# Nanobody substitutions against a DUF2280 domain-containing protein

The target is a DUF2280 domain-containing protein from Sphingomonadaceae.

Target sequence: MAELSNDAKLAIVQGLARFSTPAEVVVMVKDEFGIETTVQQVRTYNPDHPKFEAGEKWRTIFQAVRKAYLEDISAIPIASQAFRLNALQKNYD

Starting nanobody, numbered sequentially rather than by an antibody scheme: QVQLQESGGGLVQPGGSLRLSCAASGSISGISEMGWYRQPPGKQREWVATILRGGNIFYADSVKGRFAISRDNAKNTVYLQMNDLKPEDTAVYYCNAIKRGVQSWGQGTQVTVSS

The predicted pose of the binder on its target:
């Protein structure tokens, strides 16, 4: 199994922080990096998941990207209420 | 492929300041990230700070508000300004750079904070 590169880890964290599901992230990592991952592996990069183990660097980046994303979608003039509610609901996995 | 050289370490009293430098040379085009880690005596290396190519900056909780990372693109150098130093900041400090997902590490510079 190929080890995750630092660039792949960053992409995983950014995707999860923007509310991509672990399954969507698995597909993205394969498409962008040619690396096979699993949902279980990807979940270890989500600070809100009980299996989080990636470390302080990735928690810090996740939290900053999540905050920026939530601020960004709140500025969309015609953003659907369902889209914003779905993004907020994923915080309670 | 990327060579990193740290400098600026030394002995300082608690509450003092130091500025670390990390000069990048070699095949430096395409570096996406630079940062600092530290290894305290008898402990594992731990993350300190990161600066991304786009300018986004992140800090470990233990140094937030006391340390500042910056970059001089003309000199291909990142800096770590360390203020209000504490004995627990004693460590070998390492610079790293990421190019196309591959990490490069410097040799480290010793920082000792002793009362």
């Amino acid at each position: 199994m190929a080890e995750l590169s630092n660039d792949a880890k960053l992409a995983i964290v950014q995707g999860l922080a923007r509310f991509s599901t672990p399954a969507e992230v698995v597909v993205m990592v394969k498409d962008e990096f040619g690396i096979e991952t699993t949902v279980q592996q990807v979940r270890t990069y989500n600070p809100d998941h009980p299996k989080f183990e990636a470390g302080e660097k990735w928690r810090t980046i996740f939290q900053a990207v999540r905050k920026a994303y939530l601020e960004d979608i709140s500025a969309i003039p015609i953003a659907s209420q369902a889209f914003r509610l779905n993004a907020l609901q994923k915080n309670y996995d | 492929q990327v060579q990193l050289q740290e400098s600026g370490g030394g002995l300082v009293q608690p509450g003092g300041s130091l500025r670390l430098s990390c000069a990048a040379s070699g095949s430096i085009s395409g570096i996406s990230e630079m940062g600092w880690y530290r290894q305290p005596p008898g402990k594992q290396r731990e993350w300190v700070a990161t600066i991304l190519r786009g300018g986004n900056i992140f800090y470990a909780d233990s140094v937030k508000g006391r340390f500042a990372i910056s970059r001089d693109n003309a000199k291909n150098t990142v800096y770590l300004q360390m203020n209000d130093l504490k004995p627990e900041d004693t460590a070998v400090y390492y610079c790293n750079a990421i190019k196309r997902g591959v990490q490069s590490w410097g040799q480290g510079t010793q920082v000792t904070v002793s009362s």

All structures and outcomes described here are computed predictions, and none comes from an experiment.

## Round 1: Gly101 to Tyr

Problem: What happens when Gly101, in the binder's CDR3 loop, becomes Tyr?

Solution: Predicted affinity decreases. Neither the starting design nor the variant has a reliable placement on the target, so contacts cannot explain why. The starting design remains the parent sequence, the best so far, on which each round builds.

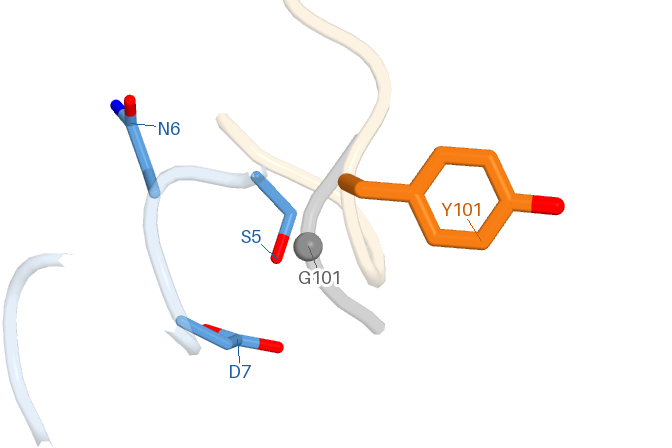
Gly101 to Tyr with target Ser5, Asn6 and Asp7; close-ups show the old side chain in gray, the new in orange and target residues in blue. The close-ups each come from a single predicted structure, whose polar contacts are dashed; the discussion ignores those that don't recur across predictions.

## Round 2: Gly101 to Leu

Problem: How does Leu fare in place of the same Gly101?

Solution: The modelled interaction gets weaker, and the placement stays uncertain. Both Tyr and Leu add bulk and restrict the backbone, so the loop may benefit from glycine's flexibility. Gly101 stays.

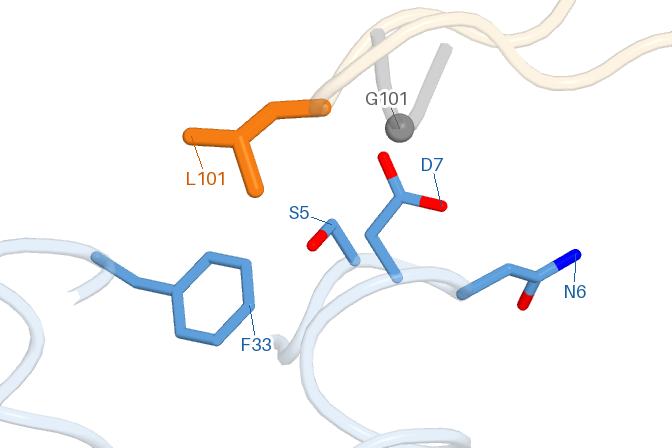
Gly101 to Leu with target Ser5, Asn6, Asp7 and Phe33.

## Round 3: Glu33 to Lys

Problem: What does reversing a charge in CDR1, Glu33 to Lys, do?

Solution: It lowers predicted affinity. The binder may prefer an acid here, but without a dependable pose no target partner can be named. The parent sequence is unchanged.

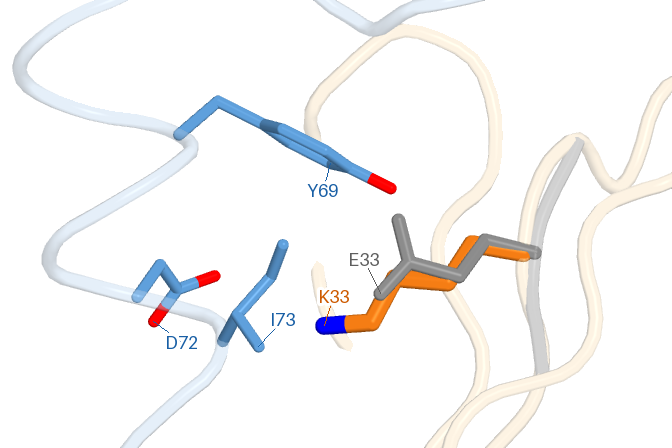
Glu33 to Lys with target Tyr69, Asp72 and Ile73, the old binder laid onto the new pose.

## Round 4: Thr50 to Gln

Problem: In CDR2, Thr50 becomes the longer polar residue Gln. What follows?

Solution: A weaker modelled interaction follows. Gln can reach farther for hydrogen bonds, but no settled pose shows it making one. Thr50 is kept.

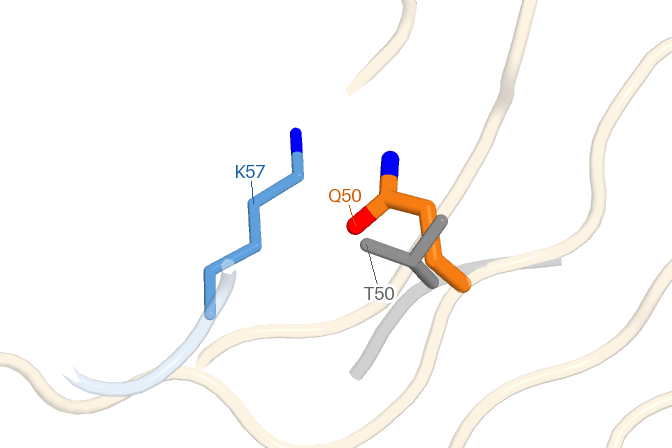
Thr50 to Gln with target Lys57.

## Round 5: Ile28 to Phe and Gln103 to Ser

Problem: What comes of combining Ile28 to Phe in CDR1 with Gln103 to Ser in CDR3?

Solution: Predicted affinity decreases. The pose is still unresolved, and the effects of the added ring and the shortened polar side chain cannot be separated. Both are dropped.

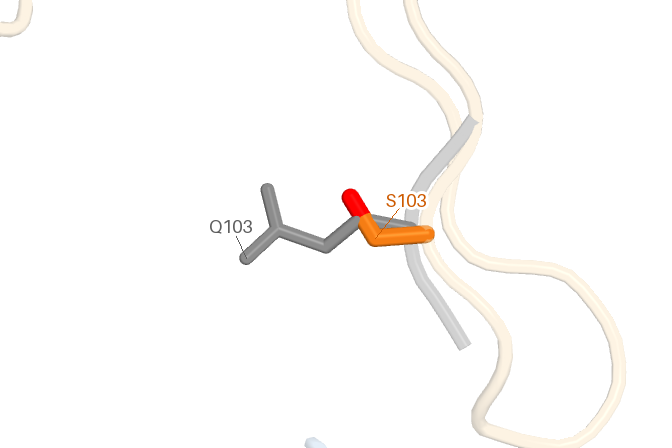
Gln103 to Ser, the old binder laid onto the new pose, with no target residue close enough to draw.

## Round 6: Tyr59 to Trp

Problem: How does the design respond to a larger ring in CDR2, Tyr59 to Trp?

Solution: Its modelled interaction weakens. The extra aromatic surface brings no trustworthy pose, leaving the loss unexplained. Tyr59 stays.

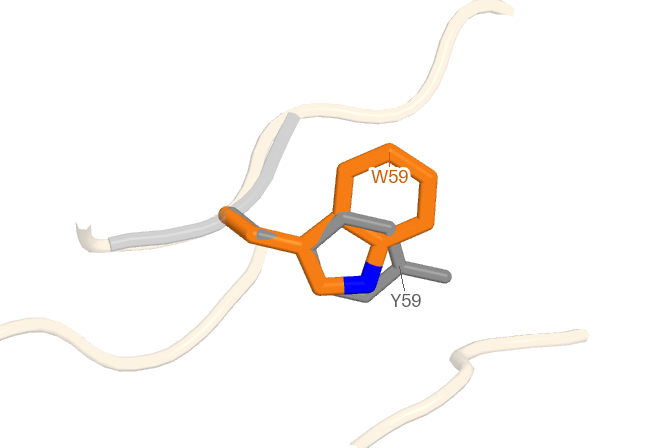
Tyr59 to Trp, the old binder laid onto the new pose, with no target residue near enough to show.

## Round 7: Phe58 to Ile and Tyr59 to Trp

Problem: What if Tyr59 to Trp is paired with its CDR2 neighbour, Phe58 to Ile?

Solution: Predicted affinity falls, with no reliable placement before or after. Trp59 is unfavorable alone, so this says little about Ile58. The starting design remains the parent sequence.

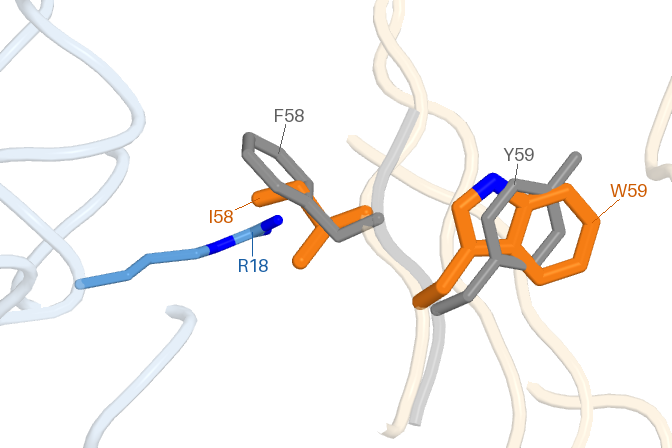
Phe58 to Ile and Tyr59 to Trp with target Arg18, the old binder laid onto the new pose.

## Round 8: Gln103 to Glu

Problem: Gln103 to Glu keeps a CDR3 side chain's size and adds a negative charge. What is the effect?

Solution: The modelled interaction gets much stronger, and the binder now takes a well-defined pose. Glu103 only grazes target Asn6, too little to explain such a gain. Its charge may act indirectly, perhaps on the loop's shape. This variant becomes the parent sequence.

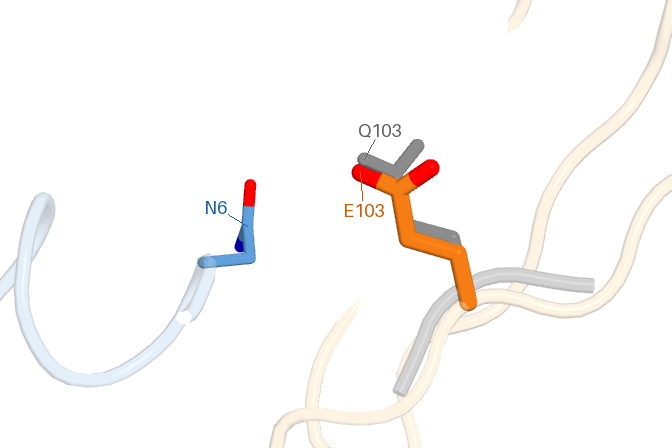
Gln103 to Glu with target Asn6.

## Round 9: Phe58 to Ile and Arg100 to Pro

Problem: How does the new parent sequence take Phe58 to Ile in CDR2 with Arg100 to Pro in CDR3?

Solution: Predicted affinity decreases sharply, and the defined pose is lost. In the parent sequence, Phe58 rests against Thr60, Ile61 and Ala64 on a target helix, while Arg100 brushes target Asp7. Ile removes the ring and Pro constrains the backbone; either could be responsible. Neither is kept.

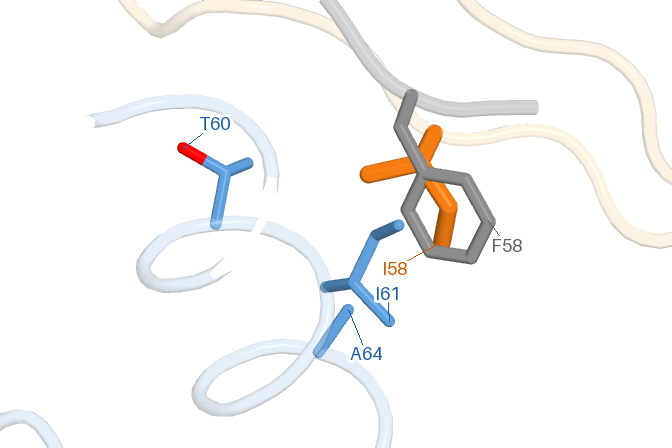
Phe58 to Ile with target Thr60, Ile61 and Ala64.

## Round 10: Ile98 to Met

Problem: What happens when branched Ile98 in CDR3 gives way to Met?

Solution: The modelled interaction gets weaker. Both residues lie against target Asn6, so the contacts do not explain the difference, though the longer Met may fit less comfortably. Ile98 stays.

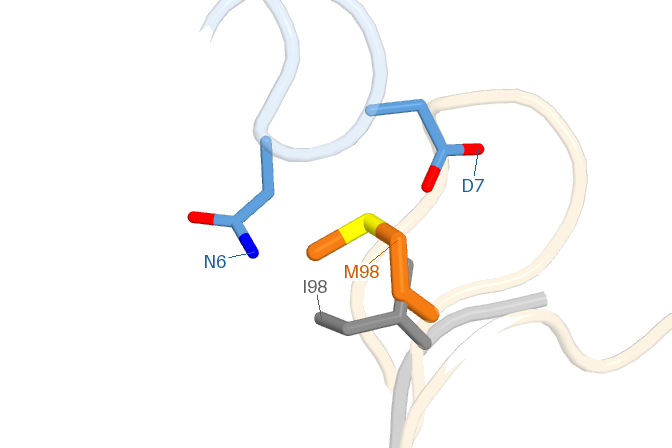
Ile98 to Met with target Asn6 and Asp7.

## Round 11: Glu33 to Pro and Arg100 to His

Problem: What results from Glu33 to Pro in CDR1 together with Arg100 to His in CDR3?

Solution: Predicted affinity drops steeply, and the pose becomes uncertain. In the parent sequence, binder Glu33 hydrogen-bonds to target Asn6 and forms a salt bridge with target Lys57, while Arg100 has only its light touch on Asp7. Pro can replace neither of Glu33's bonds, a plausible cause, although His100 may contribute. Both are discarded.

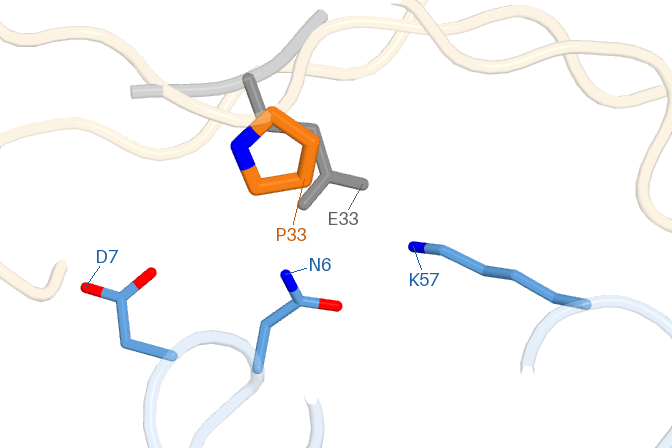
Glu33 to Pro with target Asn6, Asp7 and Lys57, the variant laid onto the earlier design's pose.

## Round 12: Leu52 to Ile and Gly101 to Arg

Problem: How do Leu52 to Ile in CDR2 and Gly101 to Arg in CDR3 fare together?

Solution: They weaken the modelled interaction. Ile52 sits against target Leu10, as Leu52 does. Position 101 trades glycine's backbone hydrogen bond to target Asp7 for one from Arg to the backbone of target Phe33. A poor trade would fit the results with Tyr and Leu at 101, but Ile52 is not ruled out. The parent sequence stands.

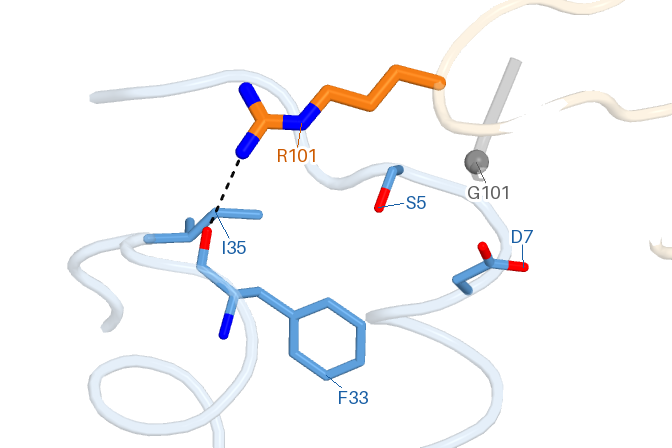
Gly101 to Arg with target Ser5, Asp7, Phe33 and Ile35.

## Round 13: Glu103 to Ser

Problem: What does shortening Glu103 in CDR3 to a neutral Ser do?

Solution: It greatly decreases predicted affinity, and the binder loses its settled placement. The faint contact of Glu103 with target Asn6 hardly accounts for this. Since neither Gln nor Ser supports a defined pose, the negative charge probably matters. Glu103 is retained.

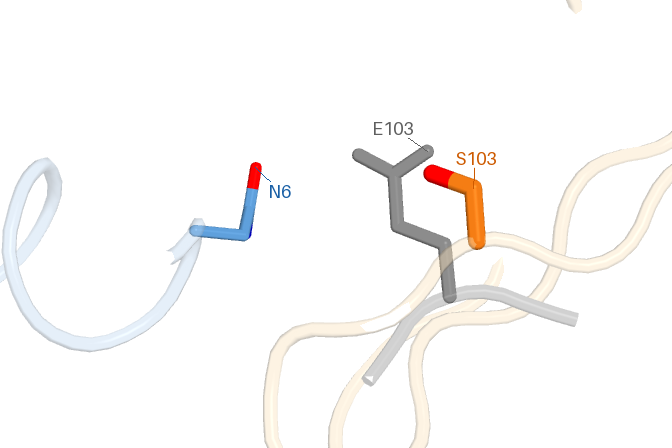
Glu103 to Ser with target Asn6.

## Round 14: Phe58 to Leu

Problem: Phe58 in CDR2 becomes Leu, hydrophobic but not aromatic. What follows?

Solution: The modelled interaction gets much weaker, and no dependable pose remains. This single substitution suggests that hydrophobicity alone is insufficient: a broad, flat ring seems to cover target Thr60, Ile61 and Ala64 better than a branched chain can. Phe58 stays.

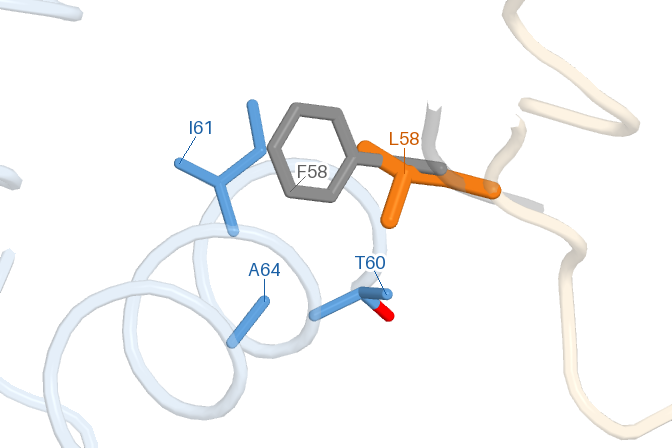
Phe58 to Leu with target Thr60, Ile61 and Ala64.

## Round 15: Phe58 to Arg

Problem: And what of Phe58 to Arg, which is long and positively charged?

Solution: Predicted affinity falls a long way, and the placement becomes unreliable. Arg lacks the aromatic ring and brings a charge to the largely nonpolar target patch of Thr60, Ile61 and Ala64, which probably cannot compensate for it. The parent sequence is unchanged.

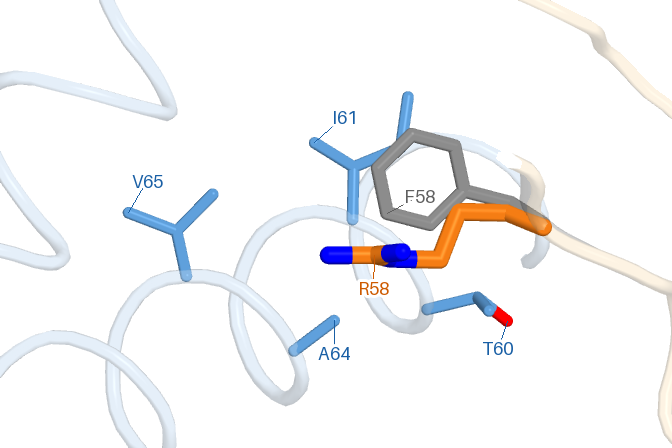
Phe58 to Arg with target Thr60, Ile61, Ala64 and Val65, the variant laid onto the earlier design's pose.

## Round 16: Ile98 to Ala and Arg100 to Ser

Problem: What happens when two CDR3 side chains shrink, Ile98 to Ala and Arg100 to Ser?

Solution: Predicted affinity increases. Ala98 still lies against target Asn6 and Ser100 still brushes target Asp7, so no new contact explains the gain. Less bulk may let the loop settle more easily, but neither substitution is isolated. Both enter the parent sequence.

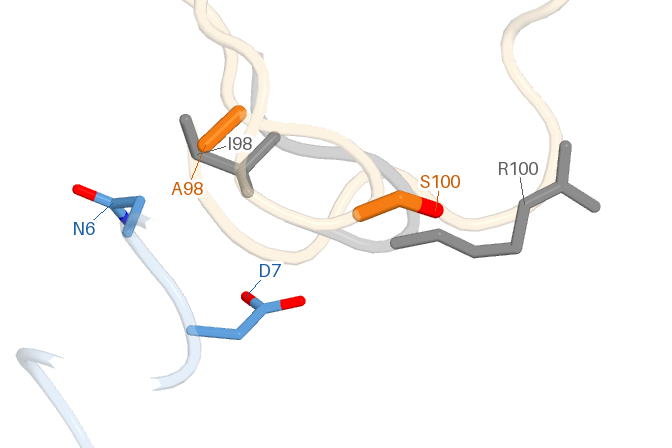
Ile98 to Ala and Arg100 to Ser with target Asn6 and Asp7.

## Round 17: Glu33 to Ser

Problem: How does the design respond when Glu33 in CDR1 becomes Ser?

Solution: Its modelled interaction gets far weaker. Ser33 keeps the hydrogen bond to target Asn6 but loses the salt bridge with target Lys57. Binder Tyr37 gains a hydrogen bond to Lys57 and Glu103 presses more closely on Asn6, yet these apparently cannot replace the charge pair. The need for an acid would also fit the Lys and Pro variants. Glu33 stays.

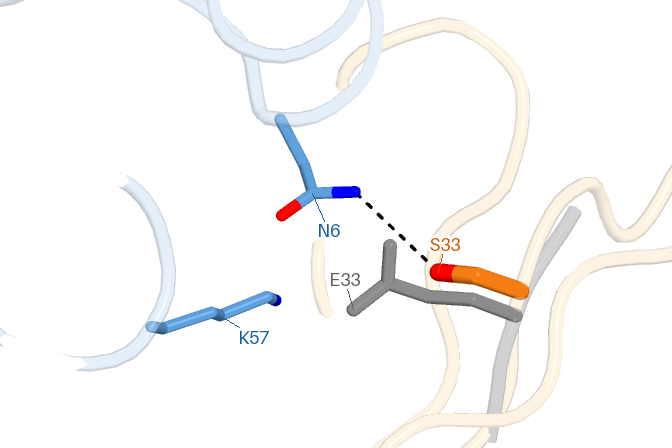
Glu33 to Ser with target Asn6 and Lys57.

## Round 18: Phe58 to Tyr and Lys99 to Gly

Problem: What comes of Phe58 to Tyr in CDR2 together with Lys99 to Gly in CDR3?

Solution: Predicted affinity increases greatly. Tyr58 rests on target Ile61 and Ala64, as Phe58 does in the parent sequence. Lys99 has no steady target contact, whereas Gly99 skims Ser5, Asn6 and Asp7. Neighbouring Ser100 now nestles against Asp7, hydrogen-bonding through both backbone and side chain. Glycine may let the loop approach more closely, but its share cannot be separated from that of Tyr58. Both are carried forward.

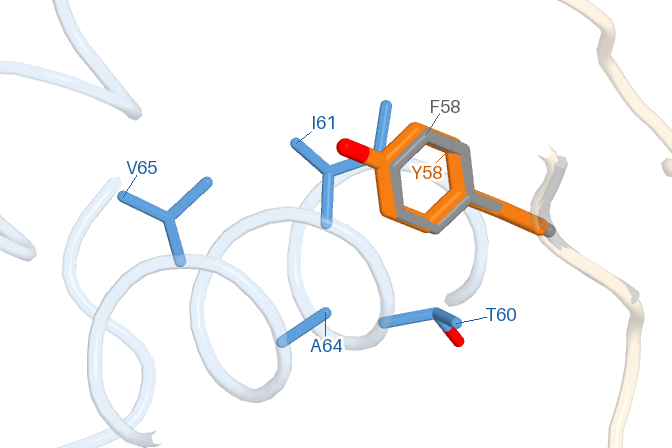
Phe58 to Tyr with target Thr60, Ile61, Ala64 and Val65.

## Round 19: Tyr58 to Leu and Ser100 to Asp

Problem: What is the effect of Tyr58 to Leu in CDR2 with Ser100 to Asp in CDR3?

Solution: The modelled interaction gets much weaker, and the defined pose disappears. Leu removes the ring from target Ile61 and Ala64, a change already costly alone. Asp replaces the serine bonded to target Asp7 with a like charge, which may add repulsion. Neither is kept.

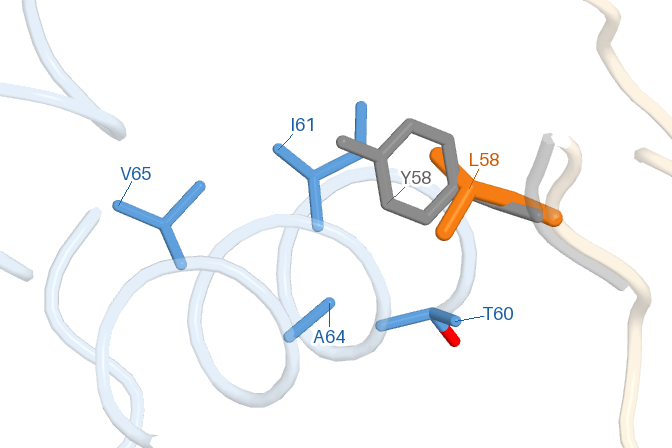
Tyr58 to Leu with target Thr60, Ile61, Ala64 and Val65.

## The resulting design

The best design comes from round 18 and carries Phe58 to Tyr, Ile98 to Ala, Lys99 to Gly, Arg100 to Ser and Gln103 to Glu. Its predicted affinity is far above that of the start, and its interface is modelled with confidence.

Final sequence: QVQLQESGGGLVQPGGSLRLSCAASGSISGISEMGWYRQPPGKQREWVATILRGGNIYYADSVKGRFAISRDNAKNTVYLQMNDLKPEDTAVYYCNAAGSGVESWGQGTQVTVSS

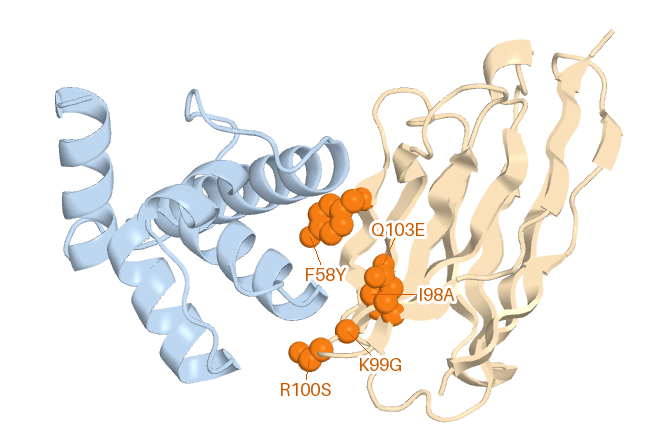
The whole final complex, target pale blue and binder pale orange, with side chains that differ from the start as orange spheres.

## What this target wants from a binder

The predictions favor an aromatic ring, Phe or Tyr, at binder position 58 against target Ile61 and Ala64. They favor Glu at 33, pairing with target Lys57 and hydrogen-bonding to Asn6, and Glu at 103, although it makes little direct contact. In CDR3 they favor the small residues Ala98, Gly99, Ser100 and Gly101 as a group, with Ala98 against target Asn6 and Ser100 bonded to Asp7.

Other binder contacts complete the modelled interface without being tested alone. Ser32 hydrogen-bonds to target Asp7, Leu52 meets Leu10, and framework Trp47 lies across Glu56, Lys57 and Thr60. Framework Asp61 makes a backbone hydrogen bond with target Glu56, despite their nearby like charges.

The predictions disfavor losing the ring at 58, removing the acid at 33 or 103, and placing Met at 98 or bulky residues at 101. Pro, His and Asp at 100 are also suspect, though each appears only alongside another substitution.